# Designing a nanobody against a DUF29 family protein: edit by edit

The target is a DUF29 family protein from Cyanophyceae, possibly one domain of it.

Target sequence: MSWVSILLNYGNTRILLLHLIKQQAENRTTRSWEVSIRNSVREIQRENKRRQAGGYYLAPEELLEILAEAYLNAIDEASLEVEEGRYEAQELEKLVNQEKIINRALTLILPGESS

Starting nanobody, numbered sequentially from its first residue: QVQLVESGGGLVQAGGSLRLSCAASGRTSSVQTMGWFRQAQGKEREFVATIRWSDGSTYYTNSVKGRFTISRDDATNTVYLQMNSLKPEDTAIYYCAASPLRSIDSGDNQELYAYWGQGTQVTVSS

This is the structural model for those sequences.
Amino acid sequence: MSWVSILLNYGNTRILLLHLIKQQAENRTTRSWEVSIRNSVREIQRENKRRQAGGYYLAPEELLEILAEAYLNAIDEASLEVEEGRYEAQELEKLVNQEKIINRALTLILPGESS
Amino acid sequence: QVQLVESGGGLVQAGGSLRLSCAASGRTSSVQTMGWFRQAQGKEREFVATIRWSDGSTYYTNSVKGRFTISRDDATNTVYLQMNSLKPEDTAIYYCAASPLRSIDSGDNQELYAYWGQGTQVTVSS
Repeated sequence: MSWVSILLNYGNTRILLLHLIKQQAENRTTRSWEVSIRNSVREIQRENKRRQAGGYYLAPEELLEILAEAYLNAIDEASLEVEEGRYEAQELEKLVNQEKIINRALTLILPGESS
Repeated sequence: QVQLVESGGGLVQAGGSLRLSCAASGRTSSVQTMGWFRQAQGKEREFVATIRWSDGSTYYTNSVKGRFTISRDDATNTVYLQMNSLKPEDTAIYYCAASPLRSIDSGDNQELYAYWGQGTQVTVSS
């Protein structure tokens, strides 16, 4: 159960982070990217709405682990796409801010949450 | 999962020093950033210091700069907080926290820490 939820959330989380990275790196957005973001968030939220009993709701630490792992792969994937592959992954990682991207992802996934 | 165990808290007179320790165990590959937070009675938990595991970069809240030093021991997955020139205002429960994120350097980001210790009391008498 939690293993399957982790795998499903990982894929949608990677897609979400990919587009958030592209928006920040290119300082712009497109309708296609906005659709991908909305769809990814919708699917993540759908998977996380299994609440009322422990074990059916993705715990905050599990979400953070998924975000951290997916971010590494999203950077690699984004490096092939940002400005048509202009940057190596290490270069792209320096151009974007993981903390801000993860914060934005959390705000989209868990609206109304704040520290 | 990652477990965090703090130690080193206690009672000390103003101007004194204490050293807190926090040992991480379990899935320590998930520990990419560690830090300290504190909560005084009746107040919200606040950021104190962080250290990035990969390169040792550190960040401090303004009120502790020059007095507190965060450091690490890679071999034991342990972080330390050396607290010098302690003031009564430093009285709080000090919490160790850890994150799988490689880069956290702001003080308003508690939600980015996945793992928390149970806290250790530091009391600074005047």

The structures here are computer models, and whether an edit helped, hurt or changed nothing was also decided by computation, not by experiment.

## 1. S106G

The S106G mutant was a poorer predicted binder than the starting design, which stayed the best design so far. S106 sits in CDR3, the nanobody's third variable loop, where it hydrogen-bonded to the target's E99. The mutant could not be placed reliably on the target. Glycine has no side chain to offer that acidic residue, which probably contributed.

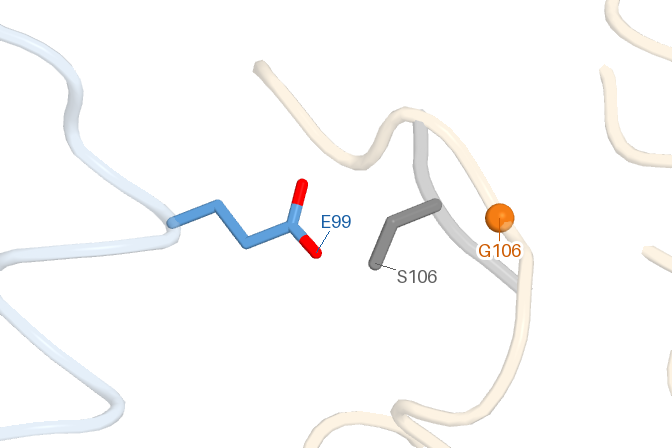
S106G, with the old side chain in gray, the new one in orange and the target's E99 in blue. The close-ups each come from a single predicted structure, whose polar contacts are dashed; the text counts only contacts that most of the models share.

## 2. R102K

Predicted binding was weaker for the R102K mutant, so the best design so far was unchanged. In CDR3, R102 packed against the target's L72, formed a salt bridge with its E93, and hydrogen-bonded through its backbone to Q98. Lysine is also positively charged, yet the model gave no dependable position for it. Perhaps positive charge alone was not enough here, and arginine's larger, flatter end group mattered.

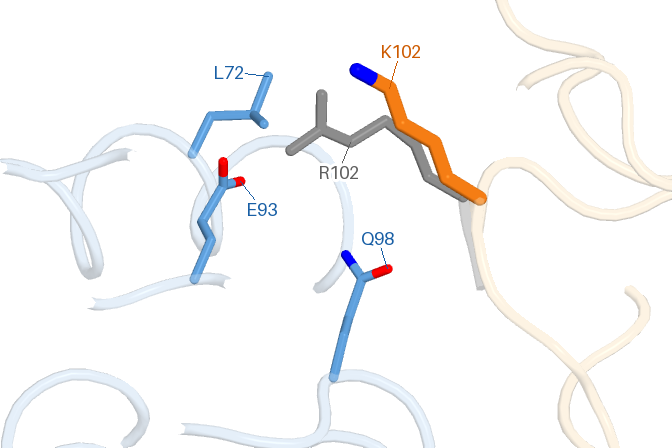
R102K beside the target's L72, E93 and Q98.

## 3. L101A + S103Y

This double mutant in CDR3 underperformed the best design so far in silico and was dropped. L101 had packed on the target's A68, Q98 and I102, while S103 only grazed Q98 and E99. Neither new residue had a trustworthy modelled position. Alanine is much smaller than leucine and would likely fill that greasy contact less well, but the two edits were not tested apart.

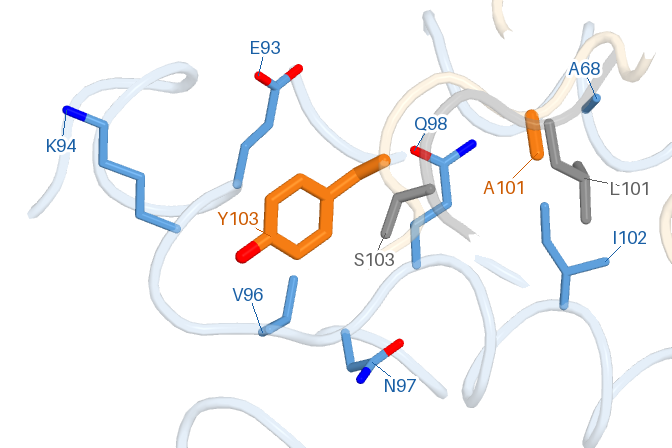
L101A and S103Y near target residues including A68, E93, Q98 and I102.

## 4. L101R + R102E

The pair L101R + R102E gave a worse predicted binder, and the starting design was kept. The old L101 lay against the target's A68, Q98 and I102, and the old R102 paired with its E93. The model did not settle on a pose for the mutant. R102E would set a negative charge where a positive one had faced E93, a likely source of repulsion, though L101R may have done harm too.

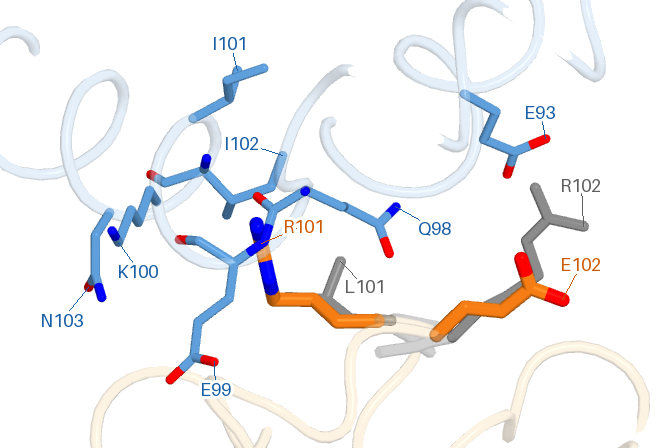
L101R and R102E, laid onto the earlier design's pose, with target residues including E93, Q98, E99 and I102.

## 5. P100A + D105Y

With P100A + D105Y, predicted binding again fell below that of the best design so far, which stood. Both positions are in CDR3. P100 had packed on the target's L64, E65 and A68. D105 had a backbone hydrogen bond to E99, despite its own negative charge lying close to that glutamate. No reliable contacts could be read for the mutant. Removing the like charge did not rescue it; alanine's smaller surface at position 100 may have been part of the problem.

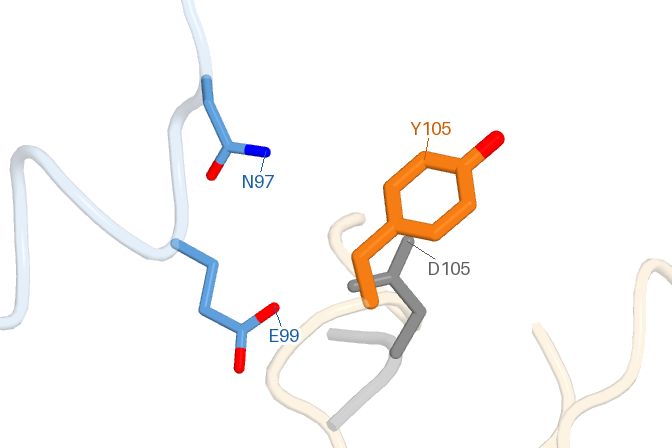
D105Y, laid onto the earlier design's pose, with the target's N97 and E99.

## 6. S30N + E111M

The S30N + E111M mutant outperformed the starting design in silico and became the best design so far. In CDR1, N30 kept the hydrogen bond to the target's E65 that S30 had made. In CDR3, E111 had skimmed L64 and N103; M111 lightly touched L64 and L110 instead. Elsewhere, N109 lost its hydrogen bond to E99, and Y115 no longer packed on E61. The listed contacts therefore don't account for the gain. Swapping a charged side chain for a greasy one near leucines may have helped, but the edits were never separated.

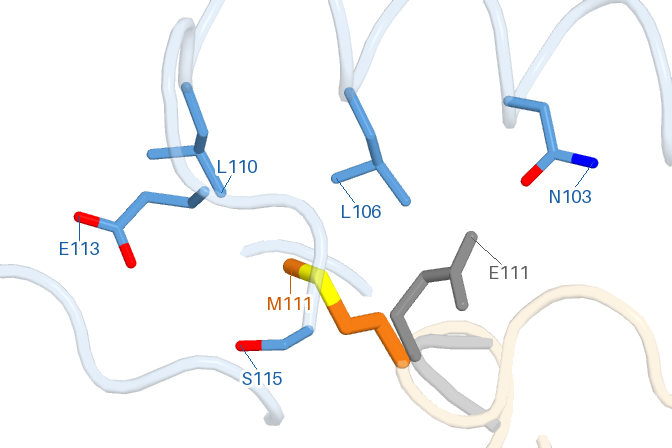
E111M with target residues including N103, L106 and L110.

## 7. R102N + L112V

Tested on the new best design, R102N + L112V was a far poorer predicted binder and was not carried forward. R102 still held the target's L72, E93 and Q98, while L112, also in CDR3, packed on E99 and N103. Those contacts could not be confirmed in the mutant. Asparagine is shorter than arginine and uncharged, so it probably could not replace the salt bridge to E93; how much L112V added is unknown.

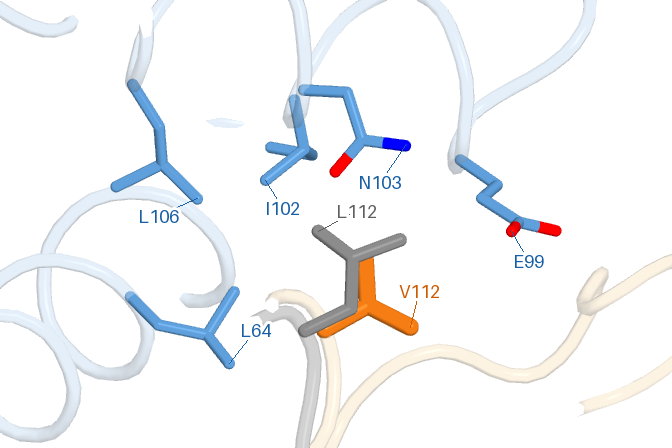
L112V with target residues including E99, I102 and N103.

## 8. L101D + Y115R

L101D + Y115R sharply weakened predicted binding, leaving the best design so far in place. L101 had its usual packing on the target's A68, Q98 and I102. Y115, near the end of CDR3, both packed on and hydrogen-bonded to E65. The mutant had no credible modelled interface. A charged aspartate is a poor match for the nonpolar A68 and I102, a plausible reason for part of the loss. Y115R put a positive charge near an acidic residue, but that did not save the pair.

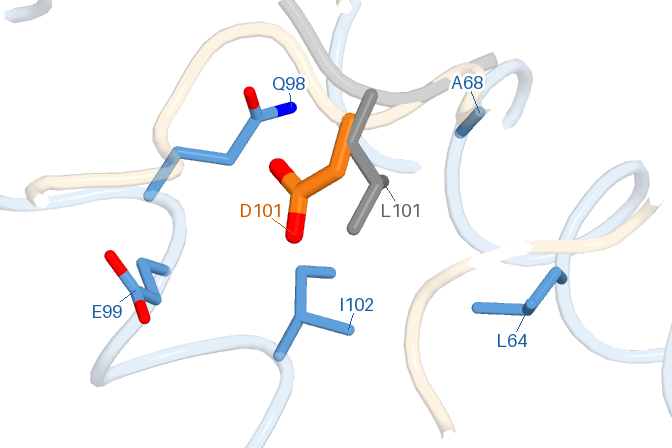
L101D, laid onto the earlier design's pose, with target residues including A68, Q98 and I102.

## 9. R102Y + Y115T

The R102Y + Y115T mutant underperformed by a wide margin in silico, so the best design so far did not change. The edits touched two anchors: R102, with its contacts to the target's L72, E93 and Q98, and Y115, with its contacts to E65. Neither replacement was placed with confidence. Threonine lacks tyrosine's aromatic ring, which may have cost packing on E65. Because the edits came together, this result does not show how tyrosine alone would fare at 102.

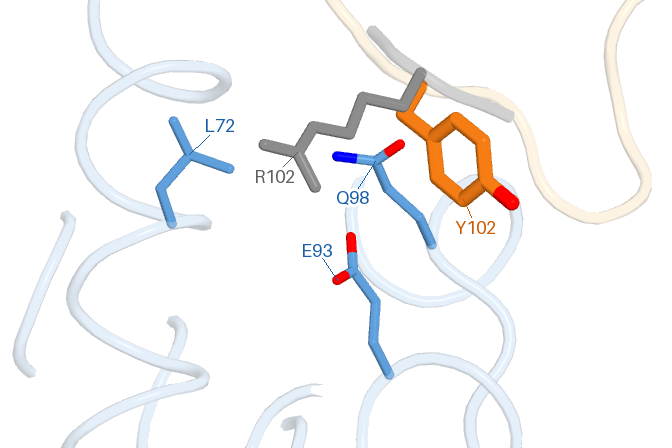
R102Y, laid onto the earlier design's pose, with the target's L72, E93 and Q98.

## 10. Y113T

This single edit in CDR3 made a much poorer predicted binder, and it was discarded. Y113 made only glancing contact with the target's L64, so the contacts do not explain so large a drop. The mutant's own pose was too uncertain to help. One possibility is that the bulky tyrosine supported the loop rather than the interface directly.

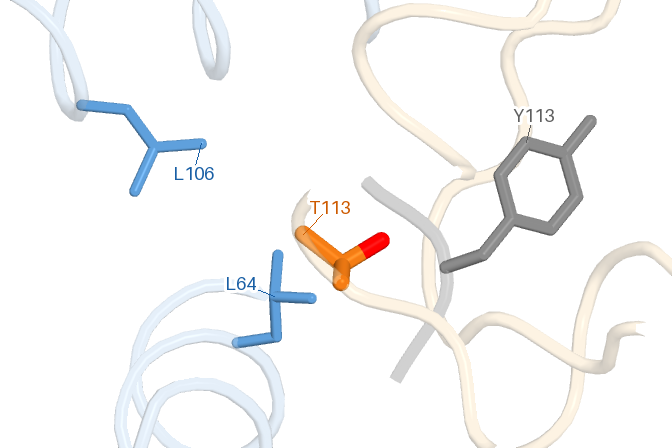
Y113T, laid onto the earlier design's pose, with the target's L64 and L106.

## 11. P100G + L112K

Predicted binding was far weaker with P100G + L112K, and the best design so far was retained. P100 had packed on the target's L64, E65 and A68, and L112 on E99 and N103. The model offered no firm placement for either new residue. Glycine removes proline's nonpolar surface, a likely loss beside L64 and A68. L112K brought a positive charge towards E99, yet the pair still fell well short.

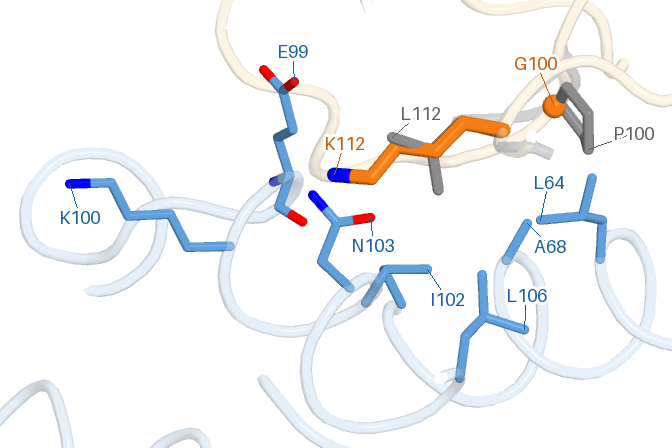
P100G and L112K, laid onto the earlier design's pose, with target residues including L64, A68, E99 and N103.

## 12. S103Q + Q110P

S103Q + Q110P was a better predicted binder than the best design so far and took its place. At 103, in CDR3, the backbone hydrogen bond to the target's Q98 was kept, and the longer glutamine side chain also packed on Q98. Position 110 had no steady target contact before or after. G107 gained a backbone hydrogen bond to E99, while D108 came close to the same glutamate with a like charge. Glutamine's extra length is a reasonable explanation for the added packing, but Q110P could have contributed by shaping the loop.

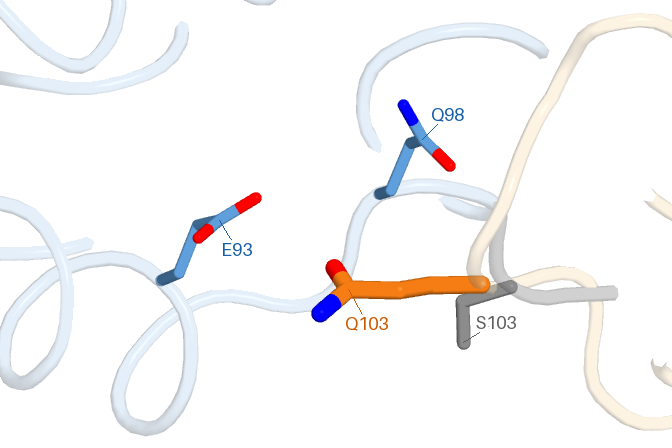
S103Q with the target's E93 and Q98.

## 13. R102W

The R102W mutant outperformed the best design so far in silico and replaced it. Arginine's salt bridge with the target's E93 was gone, but W102 hydrogen-bonded to E93 and packed on A68, Y71, L72 and Q98, a wider patch than before. The backbone hydrogen bond to Q98 remained, and the side chain of Q103 gained one to the backbone of E93. Tryptophan's large aromatic surface, with a polar group for E93, probably suited this mixed site. As a single edit, it can be credited with the predicted gain.

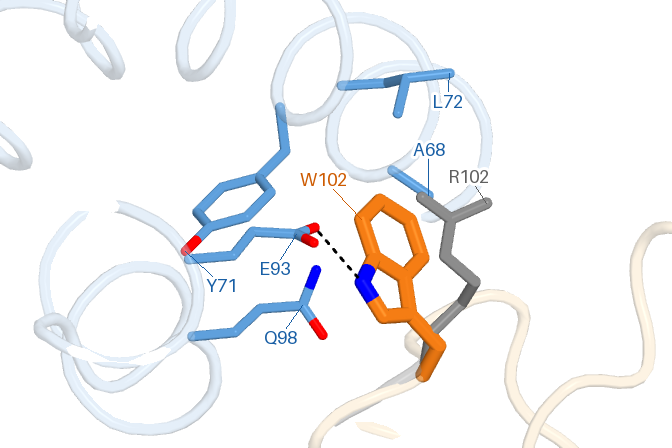
R102W with the target's A68, Y71, L72, E93 and Q98.

## 14. P100A + L101F

On the updated design, P100A + L101F was a far worse predicted binder and was rejected. P100 packed on the target's L64 and A68, and L101 on A68, Q98 and I102. The mutant lacked a pose worth interpreting. Phenylalanine is greasy but bulkier and differently shaped than leucine, so it may have fitted poorly; the loss of proline is an equally open explanation.

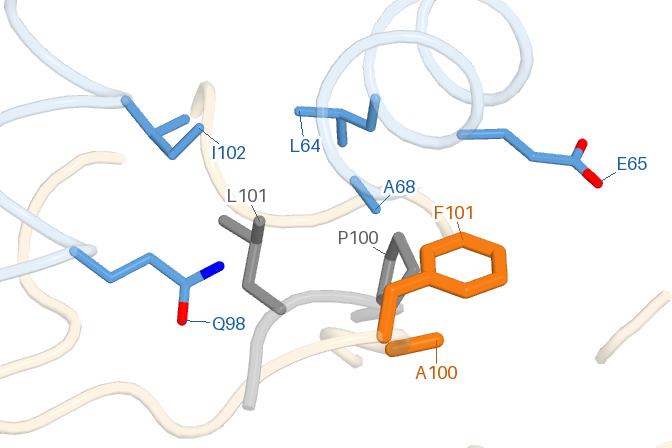
P100A and L101F with target residues including L64, A68, Q98 and I102.

## 15. L101Q + Y113W

The L101Q + Y113W mutant also had much weaker predicted binding, so the design carrying R102W remained the best. L101 had its packing on the target's A68, Q98 and I102 to lose, whereas Y113 merely brushed L64. Neither replacement had a dependable position. Polar glutamine probably suited A68 and I102 less well than leucine, although Y113W may share the blame.

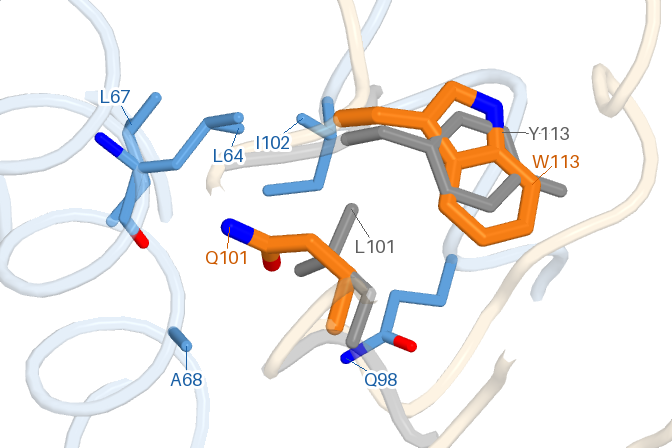
L101Q and Y113W, laid onto the earlier design's pose, with target residues including L64, A68, Q98 and I102.

## The final design

The overall best combined S30N, E111M, S103Q, Q110P and R102W. It was predicted to bind far better than the starting design, though its modelled interface was only moderately certain.

Final sequence: QVQLVESGGGLVQAGGSLRLSCAASGRTSNVQTMGWFRQAQGKEREFVATIRWSDGSTYYTNSVKGRFTISRDDATNTVYLQMNSLKPEDTAIYYCAASPLWQIDSGDNPMLYAYWGQGTQVTVSS

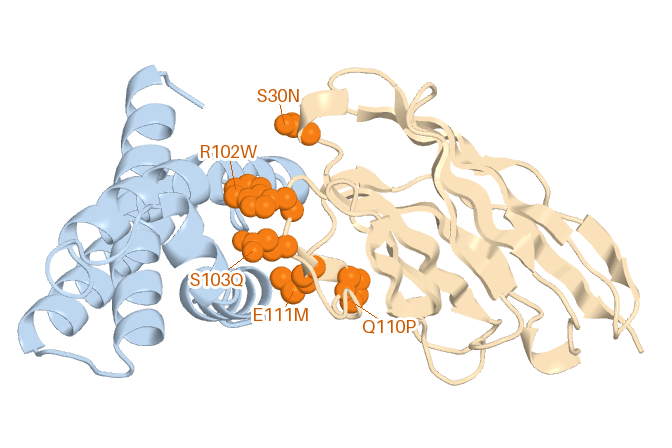
The whole complex, with the target in pale blue, the binder in pale orange and the side chains that differ from the start as orange spheres.

## What this target wants from a binder

The predictions favored a CDR3-led interface. At 102, they favored a large aromatic side chain that can also hydrogen-bond to the target's E93: tryptophan beat arginine, while lysine alone lost. Asparagine, glutamate and tyrosine also lost there, but each had a partner edit.

Leucine was favored at 101, against A68, Q98 and I102. Small, charged, polar and aromatic replacements all fell short, always in pairs. Proline at 100 and leucine at 112 also looked worth keeping as nonpolar contacts, with the same caveat. At 103, a longer polar side chain such as glutamine looked promising for reaching Q98 and E93's backbone.

Around the acidic E65 and E99, hydrogen-bonding side chains were favored: asparagine or serine at 30, serine at 106 and, less certainly, tyrosine at 115. Y113 was best left alone, even though its contacts don't say why. The main things to avoid were a negative charge facing E93, a charged residue at 101, and trimming side chains that already fill the nonpolar patch.